The target is a C1q domain-containing protein from the mussel Mytilus, with the sequence: MSQLHTHMILKYDTVELNHGNGYNKNSGMFTAPVTGLYMFFVTNNADDYTTISFKVVKNNVVKNQGISDAISTGARLSVTLATPVPLVSGDTVSVLISYLRAKHAYGLTSDHIHDECSFSGYKIN

The starting binder is a nanobody, with the sequence: QVQLQESGGGLVQAGGSLRLSCAASAALSGLVGYGWYRQAPGKERAAAAAAGSGGYAYAADSVKGRFTISRDNAKNTVYLQMNSLKPEDTAVYYCAAFFQLRGISLYWGQGTQVTVSS

The site is a largely hydrophobic patch of target strands, including L37, M39, F41, P84 and Y122, with polar N64 and loop residue I124 nearby. The nanobody meets it with all three CDRs and part of its framework. Numbering is sequential along each chain, not an antibody scheme. All structures and binding outcomes here are computed, not measured. Each variant is compared with the working design, the best binder so far.

## Variant 1: I104L

I104L is predicted to be harmless. In CDR3, isoleucine rests against target F41, and the similarly sized leucine keeps that contact while reaching target Y122. With no clear gain, I104 stays.

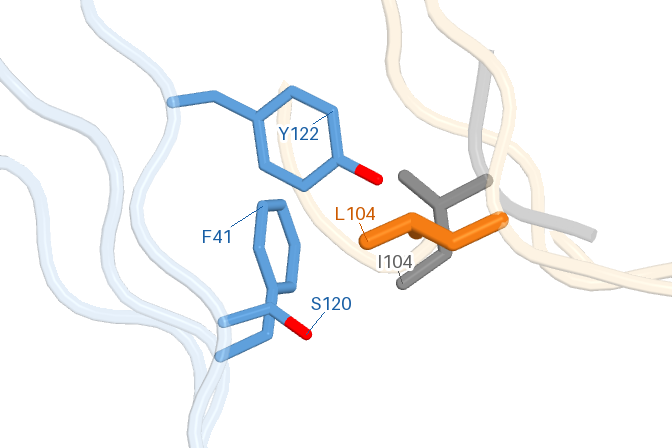
I104L near target F41 and Y122, with the old side chain gray, the new one orange and target residues blue. In every panel, a dashed line is a polar contact in that particular model; the description keeps to bonds found in a majority of the models.

## Variant 2: S53K

The predicted effect of S53K is negative. This CDR2 serine hydrogen bonds through its backbone to target N64 and A82, and through its hydroxyl to the A82 backbone. Lysine loses these bonds and only grazes A82, suggesting that it fits poorly beside the strand.

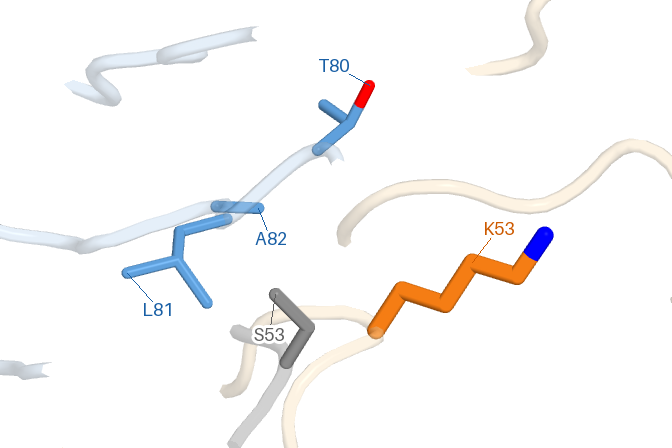
S53K beside target T80, L81 and A82.

## Variant 3: Y56S

With Y56S, the modelled interaction gets stronger. The CDR2 tyrosine lies across target K63, N64, T83 and P84. Serine covers less surface but hydrogen bonds to N64 and the A82 backbone, so a small polar group may suit this edge better than a ring. Y56S joins the working design.

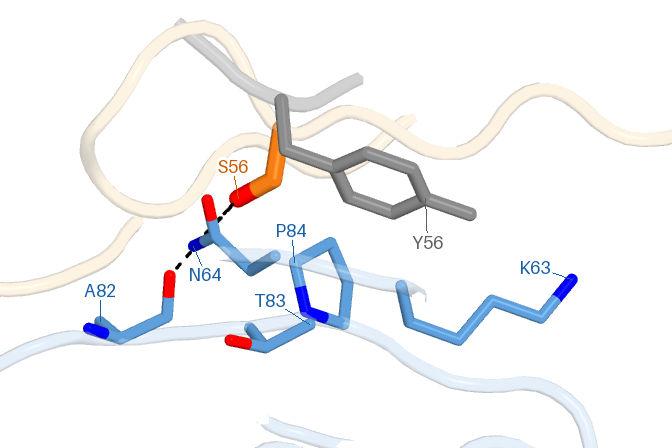
Y56S among target K63, N64, A82, T83 and P84.

## Variant 4: Q100F

Q100F leaves predicted binding about the same. The CDR3 glutamine only brushes target T43 and T80, and phenylalanine finds no lasting contact, so there seems little to lose or gain. Q100 stays.

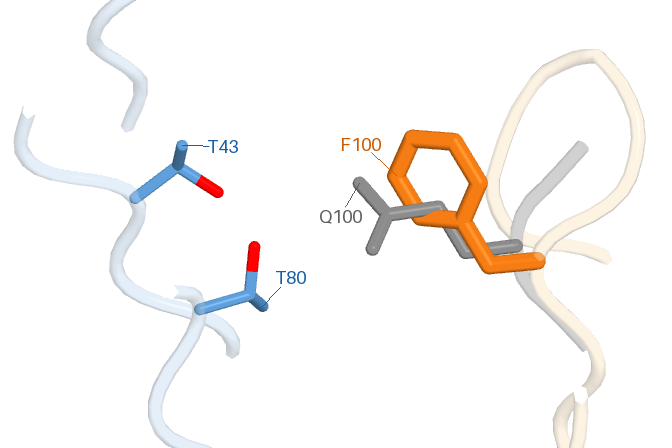
Q100F near target T43 and T80.

## Variant 5: F98T

F98T is expected to give a weaker binder. The CDR3 phenylalanine packs against target M39, F41, Y122 and I124. Threonine keeps F41 and hydrogen bonds to Y122, against which binder L106 now packs in place of I104. These changes apparently cannot replace the ring's broad hydrophobic coverage.

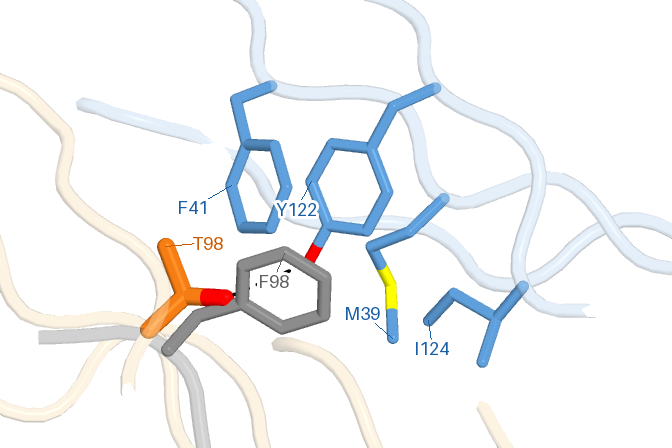
F98T facing target M39, F41, Y122 and I124.

## Variant 6: I104E

I104E is predicted to be harmful. In the working design, I104 touches target F41 and Y122 and makes a backbone hydrogen bond to Y122. Glutamate retains only the F41 contact, and its charge is probably costly to bury against aromatic rings.

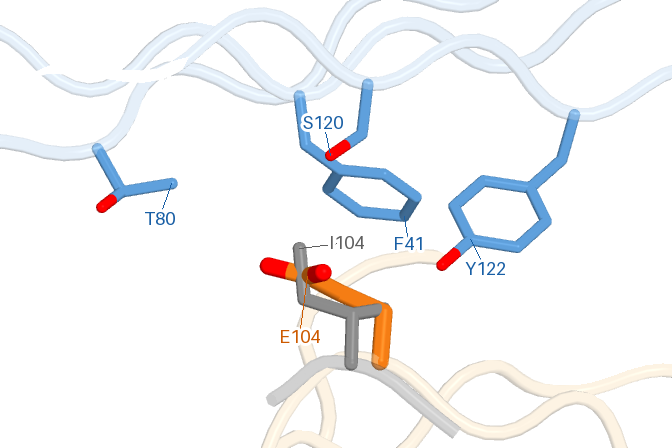
I104E near target F41 and Y122.

## Variant 7: I104L

I104L, now alongside S56, is again predicted to be neutral. Leucine preserves the packing on target F41 and Y122 but drops the backbone bond to Y122, while binder Y37 gains contact with target N125. Hydrophobic character seems to matter more than branching, and I104 is retained.

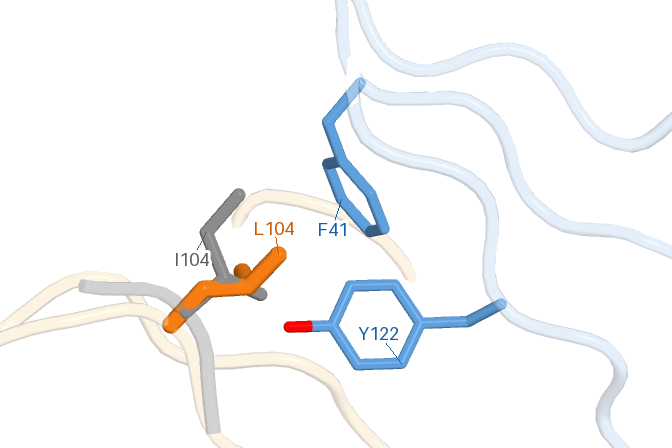
I104L against target F41 and Y122.

## Variant 8: V32L+A57T

V32L+A57T is predicted to bind better. In CDR1, the longer leucine keeps valine's contact with target F41 and extends to T80. In CDR2, residue 57 only skims target P84 before and after, and binder S56 loses its hydrogen bonds to target N64 and A82. The added packing is a plausible cause, but neither mutation is tested alone. Both are carried forward.

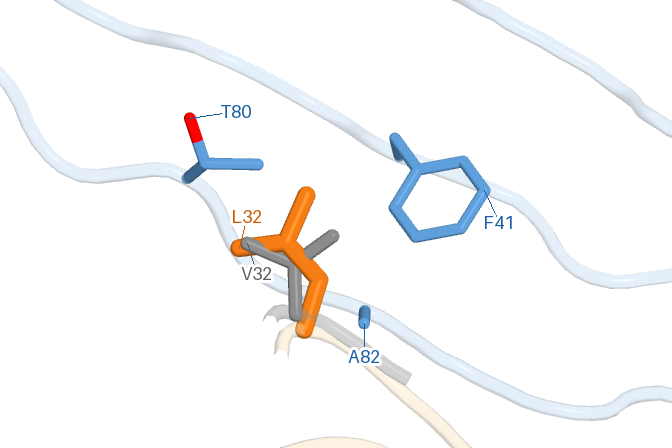
V32L beside target F41, T80 and A82.

## Variant 9: G52Y

The predicted effect of G52Y is strongly negative. This CDR2 glycine sits in light contact with target A82 and P84, whereas the tyrosine variant has no reliable binding pose. There is probably no room for a ring where the loop approaches the strand.

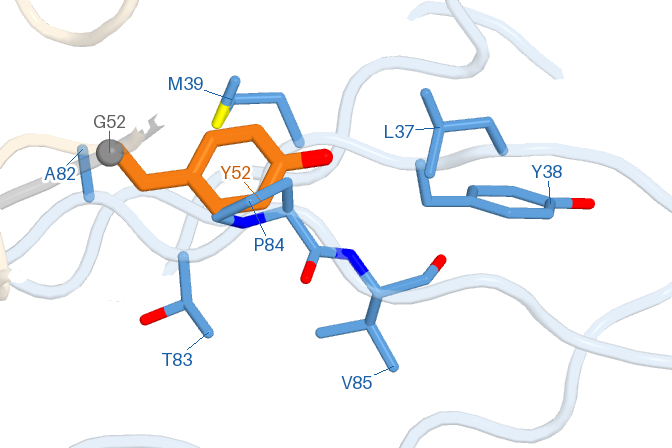
G52Y laid onto the earlier design's pose, near target M39, A82 and P84.

## Variant 10: S53R

S53R weakens the modelled interaction. Arginine keeps the backbone bonds to target N64 and A82, and binder S56 gains packing on target T83. What disappears is the hydroxyl's bond to the A82 backbone, which points to a role for the side chain itself.

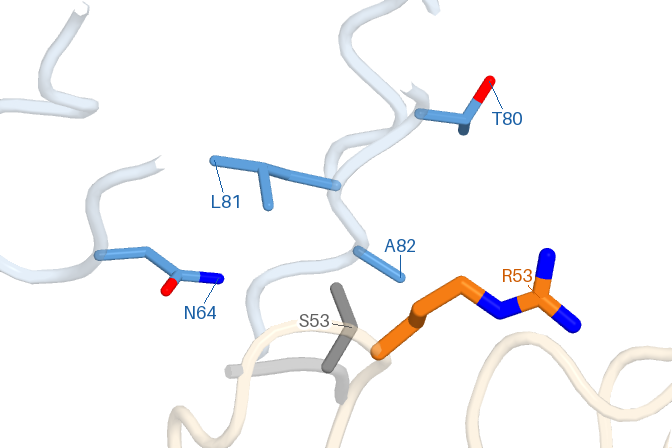
S53R beside target N64, L81 and A82.

## Variant 11: G33A+S53T

G33A+S53T makes little predicted difference. In CDR1, alanine turns glycine's slight contact with target M39 into packing on M39 and F41. Threonine preserves serine's bonds to target N64 and A82, and binder S56 regains its own. The added contacts bring no evident benefit, and neither mutation is kept.

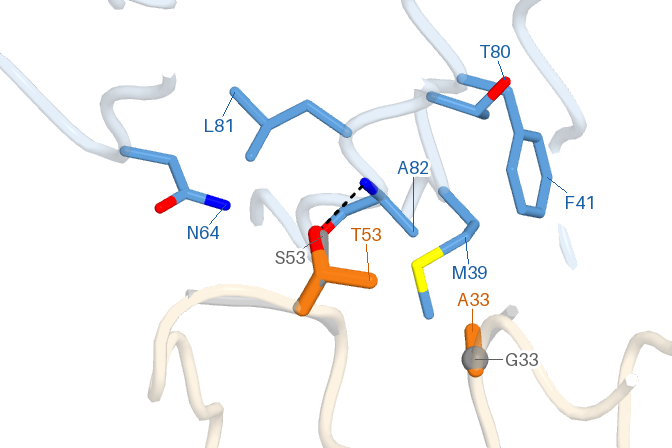
G33A and S53T with target M39, F41, N64 and A82.

## Variant 12: S53K

S53K is predicted to bind worse in this working design too. Lysine retains the backbone pairing with target A82 but loses the N64 bond and the hydroxyl's bond, while binder S56 picks up target T83. Like arginine, it seems a poor substitute for a short hydroxyl side chain.

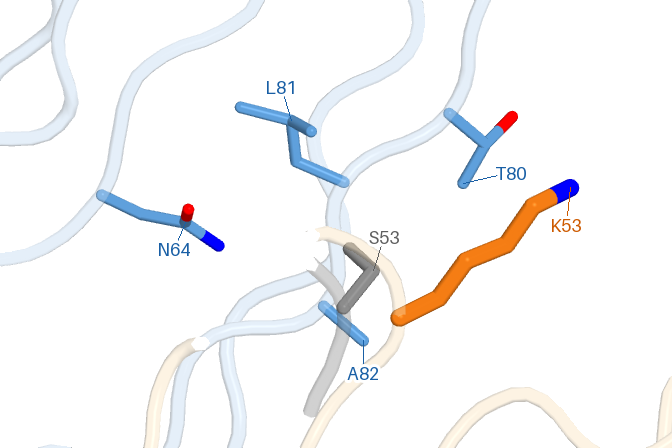
S53K near target N64, L81 and A82.

## Variant 13: Y58G

Y58G is predicted to be helpful. The CDR2 tyrosine packs on target L37, P84 and P86, while glycine only grazes L37 and P84. Binder A47 leaves L37 to pack on target I124 and pair with its backbone, and binder A46 meets target N125. Binder S56 and F98 lose packing on target N64 and Y122, respectively. Removing the ring may let the framework settle against the target's end. Y58G enters the working design.

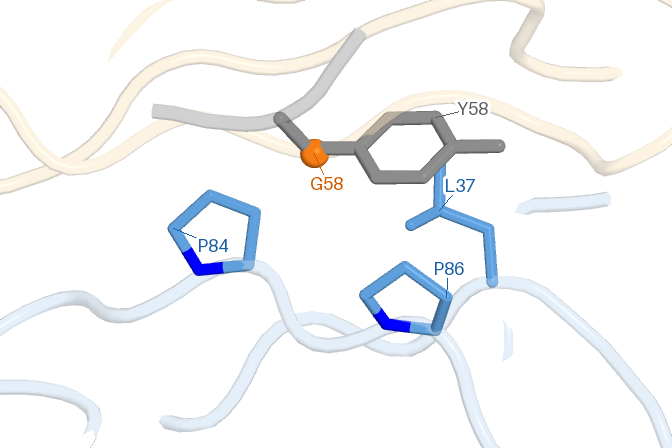
Y58G facing target L37, P84 and P86.

## Variant 14: T57V+F98L

T57V+F98L is expected to be a much weaker binder. Beforehand, T57 skims target P84 and F98 packs on target M39, F41 and I124; afterwards, no dependable pose emerges. Losing the ring is the likelier cause, given F98T, but T57V may also contribute.

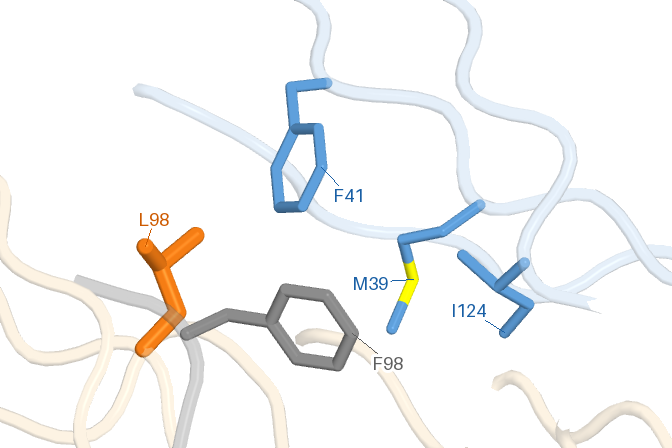
F98L laid onto the earlier design's pose, with target M39, F41 and I124.

## Variant 15: G52V

With G52V, the modelled interaction gets far weaker. Glycine lies near target A82 and P84, and valine, like tyrosine, leaves the pose uncertain. Even a modest side chain may crowd the strand, or the loop may need a backbone shape that glycine allows.

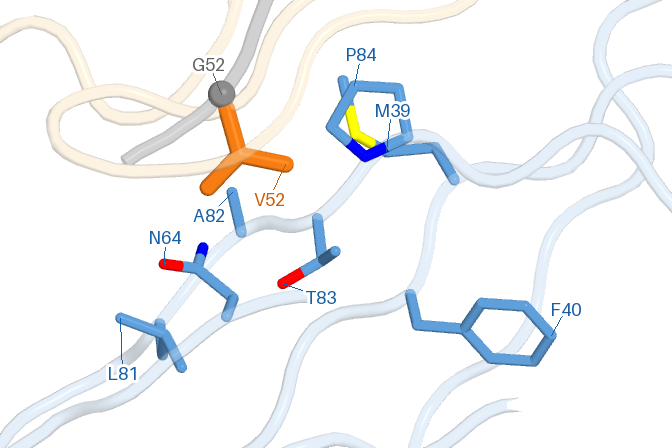
G52V laid onto the earlier design's pose, near target A82, T83 and P84.

## Variant 16: S53T

S53T alone is predicted to be harmless. Threonine keeps serine's hydrogen bonds and its contact with target L81, adding a side-chain bond to target N64 and packing on A82. Binder A50 gains target P84, while binder S56 loses its N64 bond. Either small hydroxyl residue seems to serve, and S53 remains.

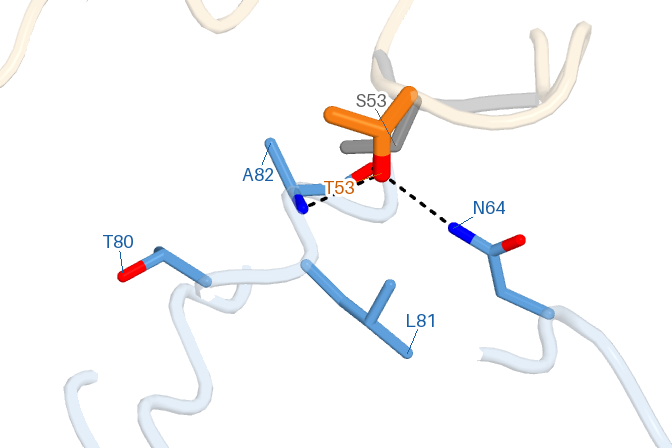
S53T alongside target N64, L81 and A82.

## Variant 17: A50G

A50G is predicted to bind worse. The CDR2 alanine lightly touches target L37, M39, P84 and I124, and glycine loses I124. Binder A46 and A47 give up their packing on target N125 and I124, although binder E44, A47 and L106 gain contacts with target N125, L37 and I124, respectively. The methyl group may help seat the framework.

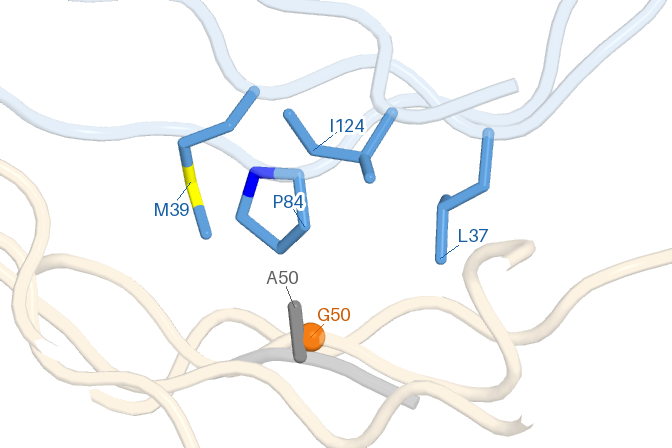
A50G among target L37, M39, P84 and I124.

## What the target wants

The best design carries V32L+Y56S+A57T+Y58G and is predicted to bind far better than the start, with a confidently modelled interface. Its sequence is: QVQLQESGGGLVQAGGSLRLSCAASAALSGLLGYGWYRQAPGKERAAAAAAGSGGSTGAADSVKGRFTISRDNAKNTVYLQMNSLKPEDTAVYYCAAFFQLRGISLYWGQGTQVTVSS

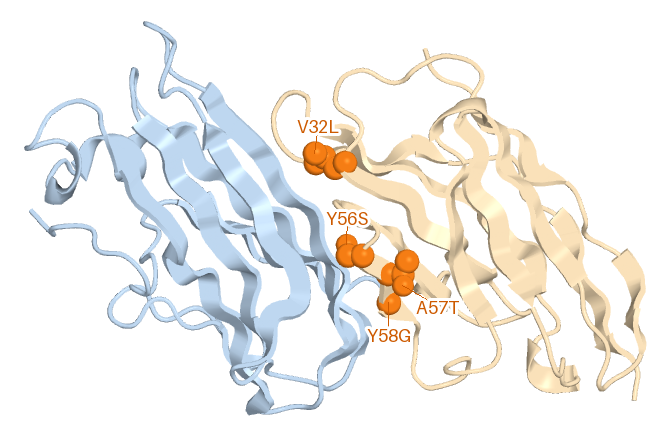
The final complex, with the target pale blue, the binder pale orange and side chains that differ from the start as orange spheres.

The predictions favor hydrophobic cover for the patch around target F41. That means phenylalanine at binder position 98, isoleucine or leucine at 104, and possibly leucine at 32, which is only tested together with T57.

Along target N64 and A82, they favor a compact CDR2 that can hydrogen bond: glycine at 52, serine or threonine at 53, and serine at 56. Glycine at 58 and alanine at 50 are preferred too, perhaps because they let binder A46 and A47 lie against target N125 and I124.

The changes predicted to hurt are bulk at 52, long positive side chains at 53, a negative charge at 104, and loss of the ring at 98 or the methyl at 50. Extra contacts alone are no guarantee: at 56 and 58, the predictions prefer small residues to tyrosines that touch more of the target.